# Fitting a minibinder to a bacterial heme-binding protein

How can a helical binder cover exposed leucines and a tryptophan while satisfying the charges and backbone groups among them? Nonpolar surfaces benefit from burial, but polar groups need partners to replace the water they lose. This site on a bacterial heme-binding protein poses that problem for a 77-residue minibinder. All structures and binding changes here are computational predictions, not experimental observations.

Target sequence: MPELTLEYANHLIATGISAAEAEGMKAVFAIVDTGANLVAFARMDDAWLASNELAIAKARTSVIFQAPTAALAAPIEIGKPALHFDHVHSPGLLLVGGGVPLLDTDGTLIGGLGASGGSPDQDDALARAASS

Starting binder: LEELRERLLNAPPDEAPAAALELLDAARRYYVMVDSNYSIIDAMIEDLRNARPSRMEGLFYESAAFVRSLELIHEYN

The predicted pose of the binder on its target:
Amino acid sequence: MPELTLEYANHLIATGISAAEAEGMKAVFAIVDTGANLVAFARMDDAWLASNELAIAKARTSVIFQAPTAALAAPIEIGKPALHFDHVHSPGLLLVGGGVPLLDTDGTLIGGLGASGGSPDQDDALARAASS
Amino acid sequence: LEELRERLLNAPPDEAPAAALELLDAARRYYVMVDSNYSIIDAMIEDLRNARPSRMEGLFYESAAFVRSLELIHEYN
């Protein structure tokens, strides 16, 4: 059962960087723990400036709501119950694709991963590739 | 902000950079009280000014999605 260690986080980031390279993307990756605290971060050369904070925000949001941020960005599904009042006050929320929760083999949340470097759909695919 | 976002998403490629900057500038004025989002907006504006043509489309979509996210979060406050 993988715990969220720095070694594991760096492995996921390396996987994400390889996926970004295959698509010709320059991306930023961020990994947070279950408290939404930053564990690991990497910025590929020439990635957008905004991607630094976007990746962190996507990782945090995926942990706070325990859902891919792409699913949260489908905003107008009726009754958006994922957005409770208490969660709205959390700083750095971002309802944009590219964040995914990290689960252990039992399906237990161990953290979150965020990726930013393209469109929301590209970022979502990249985050899923990194965490697979 | 919804009108500006839709205009960006519908803009032809030669108008999209100006539309994106207009959207982000308007969002900056509207959401000045969201500290982390403010720094992200400034960074996105700089990225748009420096982006290579091959990367501009993704940046337009990410900008529009970001502003949409701000609107949704603000609506719940």
């Amino acid at each position: 059962m993988p715990e969220l260690t720095l070694e594991y986080a760096n492995h996921l980031i390396a996987t994400g960087i390889s996926a970004a390279e295959a698509e010709g993307m320059k991306a930023v990756f961020a990994i947070v723990d279950t408290g939404a605290n930053l564990v690991a971060f990497a910025r590929m050369d020439d990635a957008w400036l905004a991607s630094n904070e976007l990746a962190i925000a996507k990782a945090r949001t995926s942990v706070i709501f325990q859902a891919p941020t792409a699913a949260l960005a489908a905003p107008i599904e009726i009754g958006k119950p994922a957005l409770h009042f208490d969660h709205v006050h959390s700083p750095g929320l971002l309802l944009v694709g590219g964040g995914v929760p990290l689960l252990d083999t039992d399906g237990t949340l161990i953290g979150g991963l965020g990726a930013s470097g393209g469109s929301p759909d590209q970022d979502d695919a990249l985050a899923r590739a990194a965490s697979s | 902000l919804e009108e500006l976002r839709e205009r960006l998403l519908n803009a032809p490629p030669d108008e999209a950079p100006a539309a994106a900057l207009e959207l982000l500038d308007a969002a900056r004025r509207y959401y000045v009280m969201v500290d982390s989002n403010y720094s992200i907006i400034d960074a996105m504006i700089e990225d748009l000014r420096n982006a290579r043509p091959s990367r501009m489309e993704g940046l337009f979509y990410e900008s529009a999605a970001f502003v949409r996210s701000l609107e949704l979060i603000h609506e719940y406050n």

Each candidate mutates the working design, meaning the best binder so far, and is compared with it.

## F66I

Binder F66, in helix 4, rests against target L54 and L94. What happens with isoleucine there?

Predicted binding is about the same, and F66 stays. The candidate cannot be placed reliably, so whether isoleucine fills the same role is unclear.

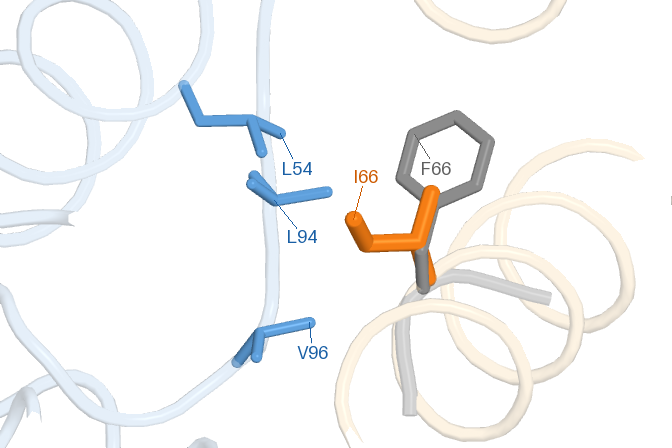
F66I with target L54, L94 and V96; the old side chain is gray, the new one orange and target residues blue. Throughout, dashed lines are the polar contacts of just the one model drawn; a bond that most other predictions lack is treated as absent in the text.

## D47V + A65Y

Binder D47, in helix 3, touches target W48 and L49 and hydrogen-bonds to the backbone of L49 and A50. Binder A65, in helix 4, meets target V96. How do valine and tyrosine fare?

The candidate is predicted to bind worse and is dropped. Its pose is uncertain. Valine's side chain cannot hydrogen-bond and tyrosine may crowd V96, so either could be responsible.

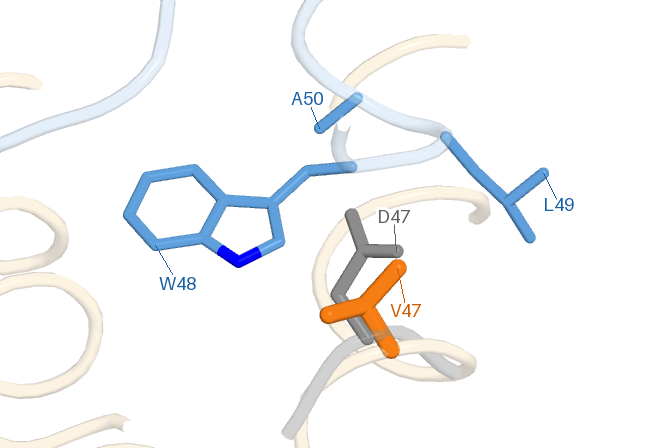
D47V laid onto the earlier pose, with target W48, L49 and A50.

## D47E + L59Y

What if the backbone-binding D47 lengthens to glutamate while binder L59, which meets target W48 from helix 4, becomes tyrosine?

Binding is predicted to be worse, and neither is kept. No dependable pose emerges. Glutamate preserves the charge but may overshoot the backbone, though tyrosine could also contribute.

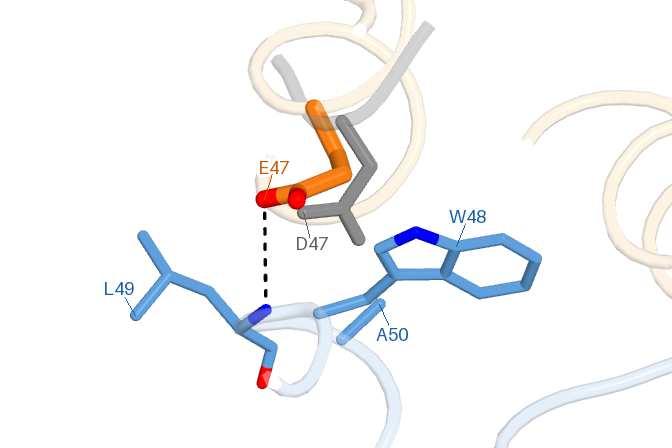
D47E with target W48, L49 and A50.

## I40R + L72M

Binder I40, in helix 3, lies against target E53 and L54, and binder L72, in helix 4, against target L95. What do arginine and methionine do?

Together they are predicted to bind worse and are discarded. The geometry is unresolved. Arginine could in principle pair with E53, but may cover L54 less well than isoleucine.

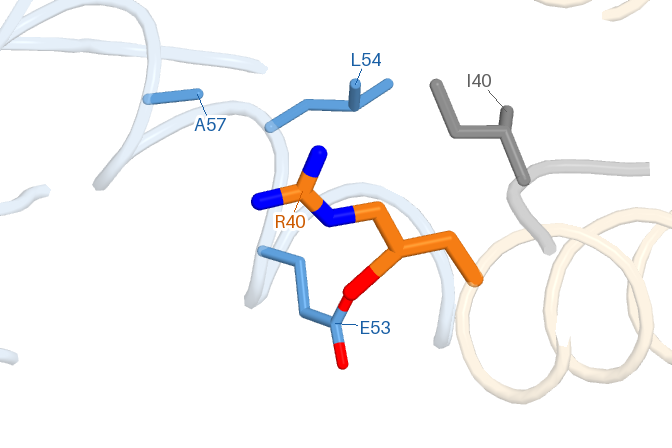
I40R with target E53, L54 and A57.

## L59E

What follows when binder L59, against target W48, becomes glutamate?

This candidate is predicted to bind worse, so leucine stays. Its placement is doubtful, but a carboxylate probably makes a poor substitute for hydrocarbon beside the tryptophan ring.

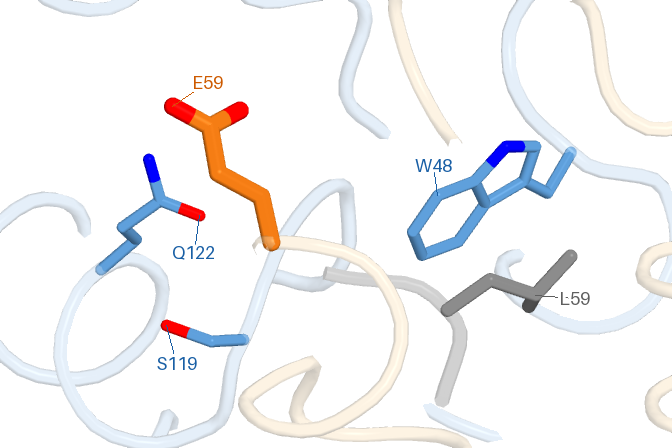
L59E laid onto the earlier pose, with target W48, S119 and Q122.

## I41L + S54E

Binder I41 in helix 3 and S54 in helix 4 make no lasting target contact. Do leucine and glutamate change anything?

Predicted binding is essentially unchanged, and neither is adopted. The new side chains also stay clear of the target, which probably explains why.

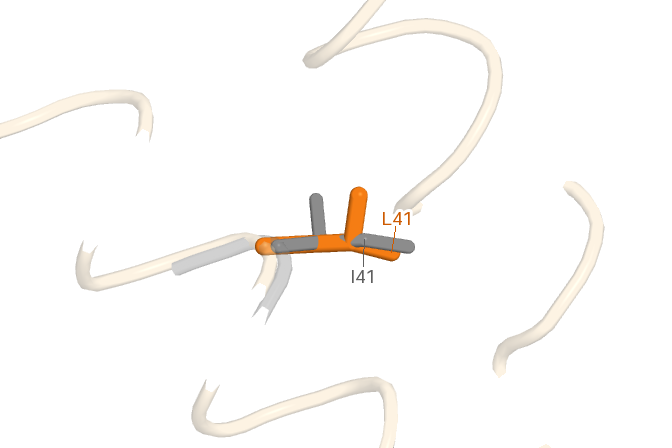
I41L, with no target residue near enough to draw.

## V34P + S69N

Binder V34 sits in a loop without a regular target partner. Binder S69, in helix 4, touches target L95 and hydrogen-bonds to its backbone. What comes of proline and asparagine?

The pair is predicted to bind better and enters the working design. P34 meets target P91, while N69 keeps the L95 backbone bond and contacts target L94. Binder S39 loses its hydrogen bond to target E53, and binder I73 leaves target L93 and L95. Proline may steady the loop and asparagine may reach the backbone more comfortably, but their effects cannot be separated.

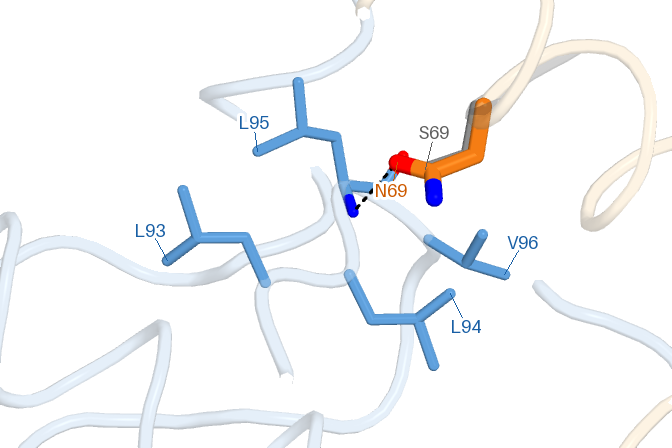
S69N with target L93, L94, L95 and V96.

## S39A + E62D

Binder S39, in helix 3, now only grazes target E53. Binder E62, in helix 4, touches target L54, forms a salt bridge with K58 and hydrogen-bonds to S116, close to the similarly charged D123. What if they shrink to alanine and aspartate?

The candidate is predicted to bind far worse and is dropped. It has no trustworthy pose. Aspartate might hold its charge where partners cannot compensate for it, although S39A is not ruled out.

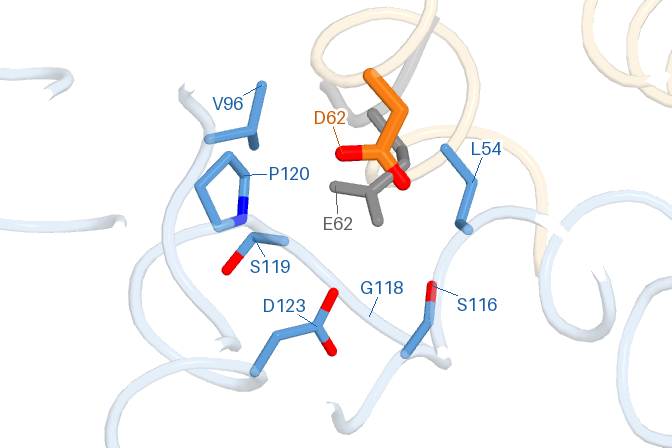
E62D with target L54, V96, S116 and D123.

## S36V + N37Y

In helix 3, binder S36 skims target E53 and G92, while binder N37 has no consistent contact. How do valine and tyrosine compare?

They are predicted to bind far better, and both carry forward. Y37 lies against target G92 and L93 and hydrogen-bonds to the L93 backbone, whereas V36 remains marginal. Binder I73 regains target L93, and binder R55 slips off target W48. Tyrosine's reach looks the likelier cause, but it is not tested alone.

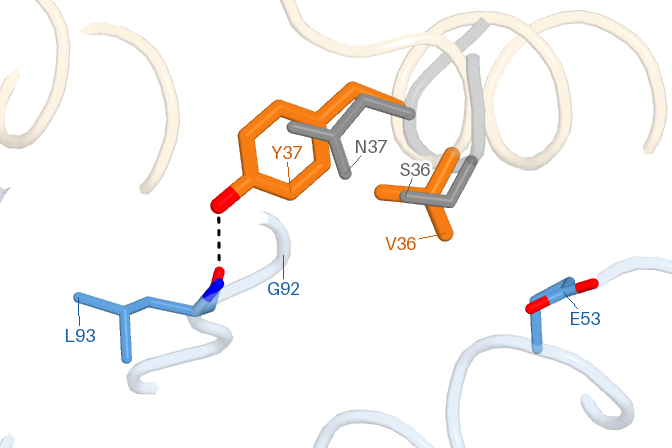
N37Y and S36V with target E53, G92 and L93.

## R52K

Binder R52, in a loop, has no stable target contact at this stage. What does lysine do there?

The prediction hardly moves, and arginine remains. Lysine keeps the charge and likewise finds no partner.

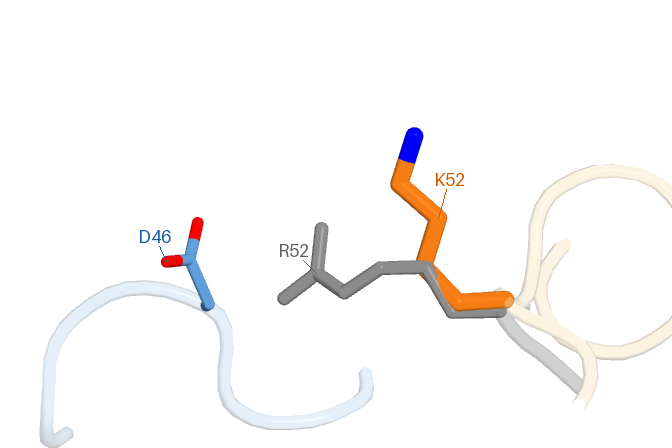
R52K with target D46.

## D47E + G58N

Binder D47 still holds the backbone of target L49 and A50. Binder G58, in helix 4, brushes target W48, G118 and S119. What happens with glutamate and asparagine?

Binding is predicted to be far worse, so both are rejected. The pose is uncertain. Every candidate replacing D47 has lost ground, suggesting that aspartate's length matters, although each carries another mutation.

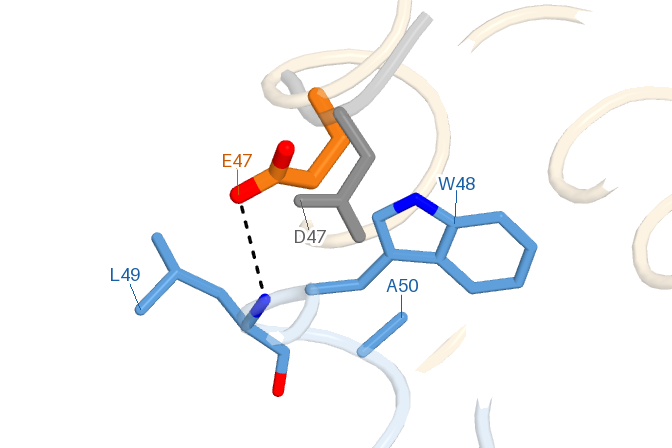
D47E with target W48, L49 and A50.

## L72M + I73K

Late in helix 4, binder L72 now touches target I76, and binder I73 touches target L93. How do methionine and lysine fare?

This pair is predicted to bind worse and is set aside. M72 still meets I76, but K73 exchanges packing on L93 for a bond to its backbone, and binder Y37 also stops packing there. The hydrogen bond may not repay the lost nonpolar contact.

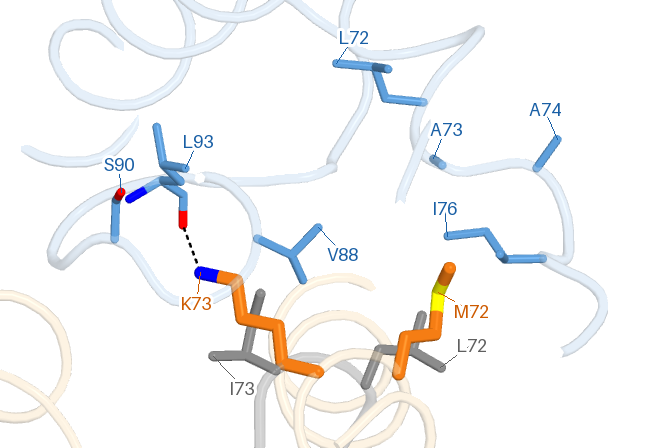
I73K and L72M with target residues including I76, V88, S90 and L93.

## S63I

Binder S63, in helix 4, makes no persistent target contact. What does isoleucine change?

The candidate is predicted to bind better and becomes the working design. I63 does not engage the target either. Binder R55 recovers target W48, while binder Y37 and M44 lose packing on target L93 and A50, respectively. These contacts do not explain the gain; isoleucine may improve the binder's internal packing.

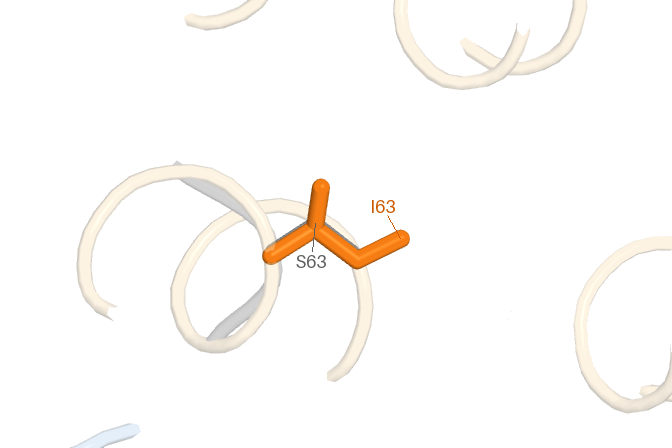
S63I, with no target residue near enough to draw.

## Y61F + E62P

Binder Y61, in helix 4, rests on target S119, and its neighbor E62 bonds with target K58 and S116. What follows from phenylalanine and proline?

Predicted binding stays about level, and the working design stands. F61 only grazes S119, and P62 meets target G118 without glutamate's polar bonds. Binder A51, A65 and Y76 gain target W48, P120 and I76, respectively, while binder R55 leaves target K26. New packing and relief from target D123's charge may offset the losses.

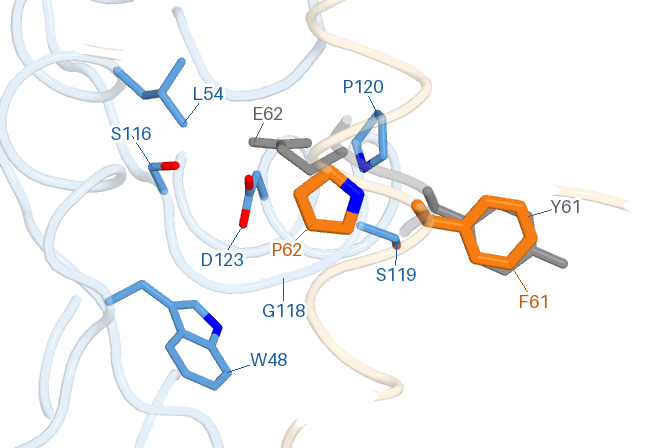
E62P and Y61F with target residues including S116, G118, S119 and D123.

## E62K + N69Y

Binder E62 sits near both target K58 and D123. Binder N69 touches target L94 and now bonds to the backbone of L93 and L95. What do lysine and tyrosine bring?

They are predicted to bind far worse, and neither is kept. K62 pairs with target D123 and hydrogen-bonds to S116 and the G118 backbone, but approaches the positive K58. Y69 covers target L94, L95 and V96 without the backbone bonds, and binder A65 and I73 lose their packing. Repulsion, lost bonds or tyrosine's bulk could each outweigh the added contacts.

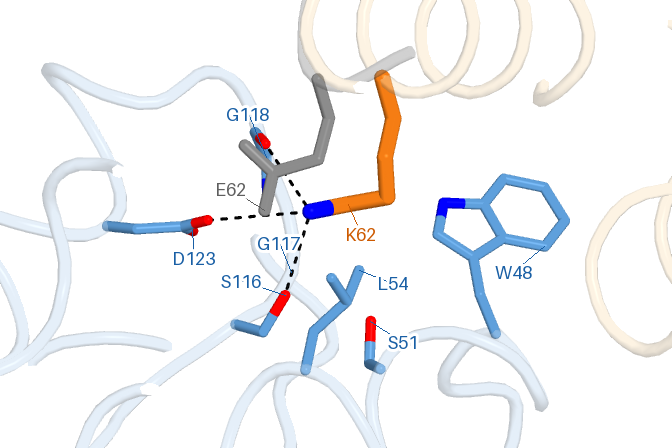
E62K with target residues including W48, L54, S116, G118 and D123.

## A43V

Binder A43, in helix 3, nestles against target L49 and A50. How does valine compare?

It is predicted to bind far worse, so alanine stays. V43 touches the same residues and binder M44 regains target A50, but binder E62 loses its salt bridge to target K58. The branched side chain may be too bulky here, shifting the helices against the target.

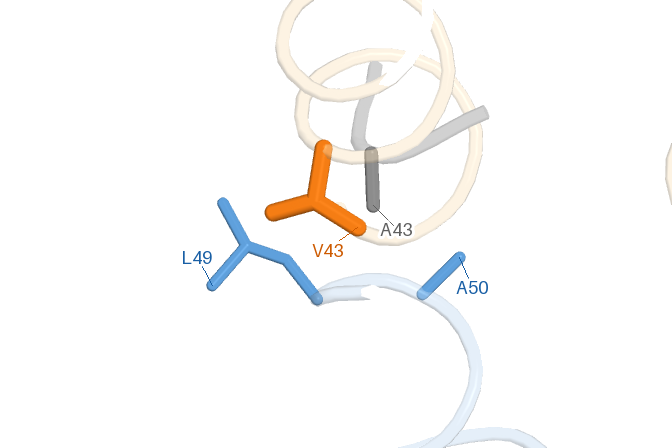
A43V with target L49 and A50.

## A43S + Y61F

What if binder A43, against target L49 and A50, becomes serine while binder Y61, on target S119, becomes phenylalanine?

Binding is predicted to be much the same, and neither is adopted. Both retain their contacts, suggesting that small size matters more than polarity at position 43 and that Y61's hydroxyl adds little.

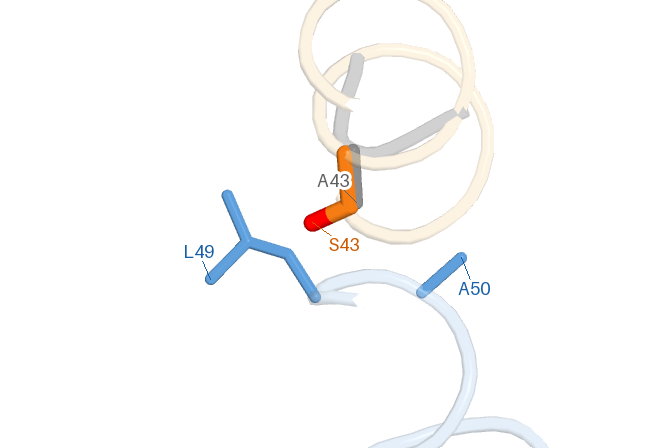
A43S with target L49 and A50.

## G58N + L59W

Binder G58 lightly contacts target W48, G118 and S119, and binder L59 leans on W48. What happens with asparagine and tryptophan?

The prediction is about even, leaving the working design unchanged. N58 hydrogen-bonds to target Q122 and, backbone to backbone, to S119. W59 spreads over target W48, A50, L54 and G117. The contacts do not explain why this broader interface brings no gain. Tolerance of N58 here does point toward D47E as the problem in their earlier pairing.

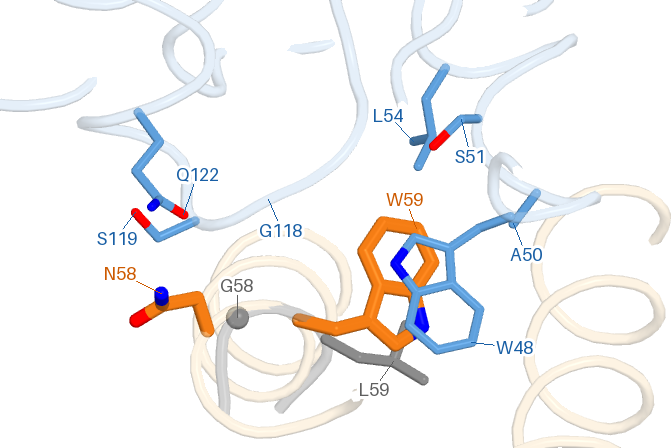
L59W and G58N with target residues including W48, A50, L54, S119 and Q122.

## The resulting design

The overall best design carries V34P + S36V + N37Y + S63I + S69N. It is predicted to bind far better than the start, with a confidently modelled interface.

Its sequence: LEELRERLLNAPPDEAPAAALELLDAARRYYVMPDVYYSIIDAMIEDLRNARPSRMEGLFYEIAAFVRNLELIHEYN

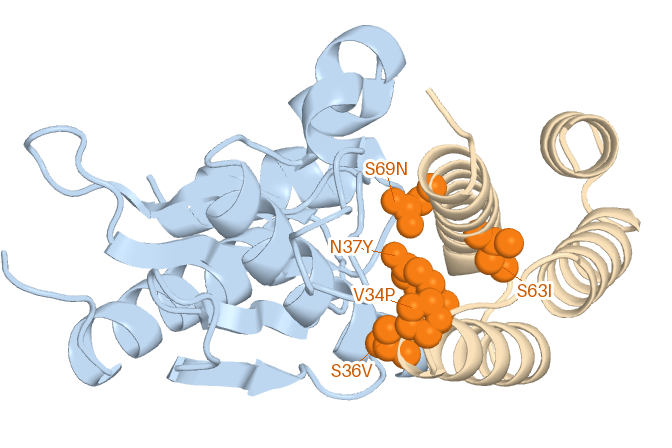
The whole complex, with the target pale blue, the binder pale orange and side chains that differ from the start as orange spheres.

## What does this target want from a binder?

The predictions favor side chains that bond to exposed target backbone: binder D47 at L49 and A50, Y37 at L93, and N69 at L93 and L95. The evidence for each comes from paired mutations.

Around these, they favor nonpolar cover: binder I40 on target L54, L59 on W48, A65 on V96, F66 on L94, I73 on L93 and P34 on P91. Binder position 43 needs a small residue such as alanine or serine, while position 63 prefers isoleucine to serine despite lying off the interface. Glutamate suits position 62, though its salt bridge appears replaceable.

The predictions argue most directly against valine at binder position 43 and glutamate at 59. Less certainly, they discourage replacing D47, putting positive charges at 40 or 73, aspartate or lysine at 62, and tyrosine at 65 or 69. Extra contacts alone do not ensure better predicted binding.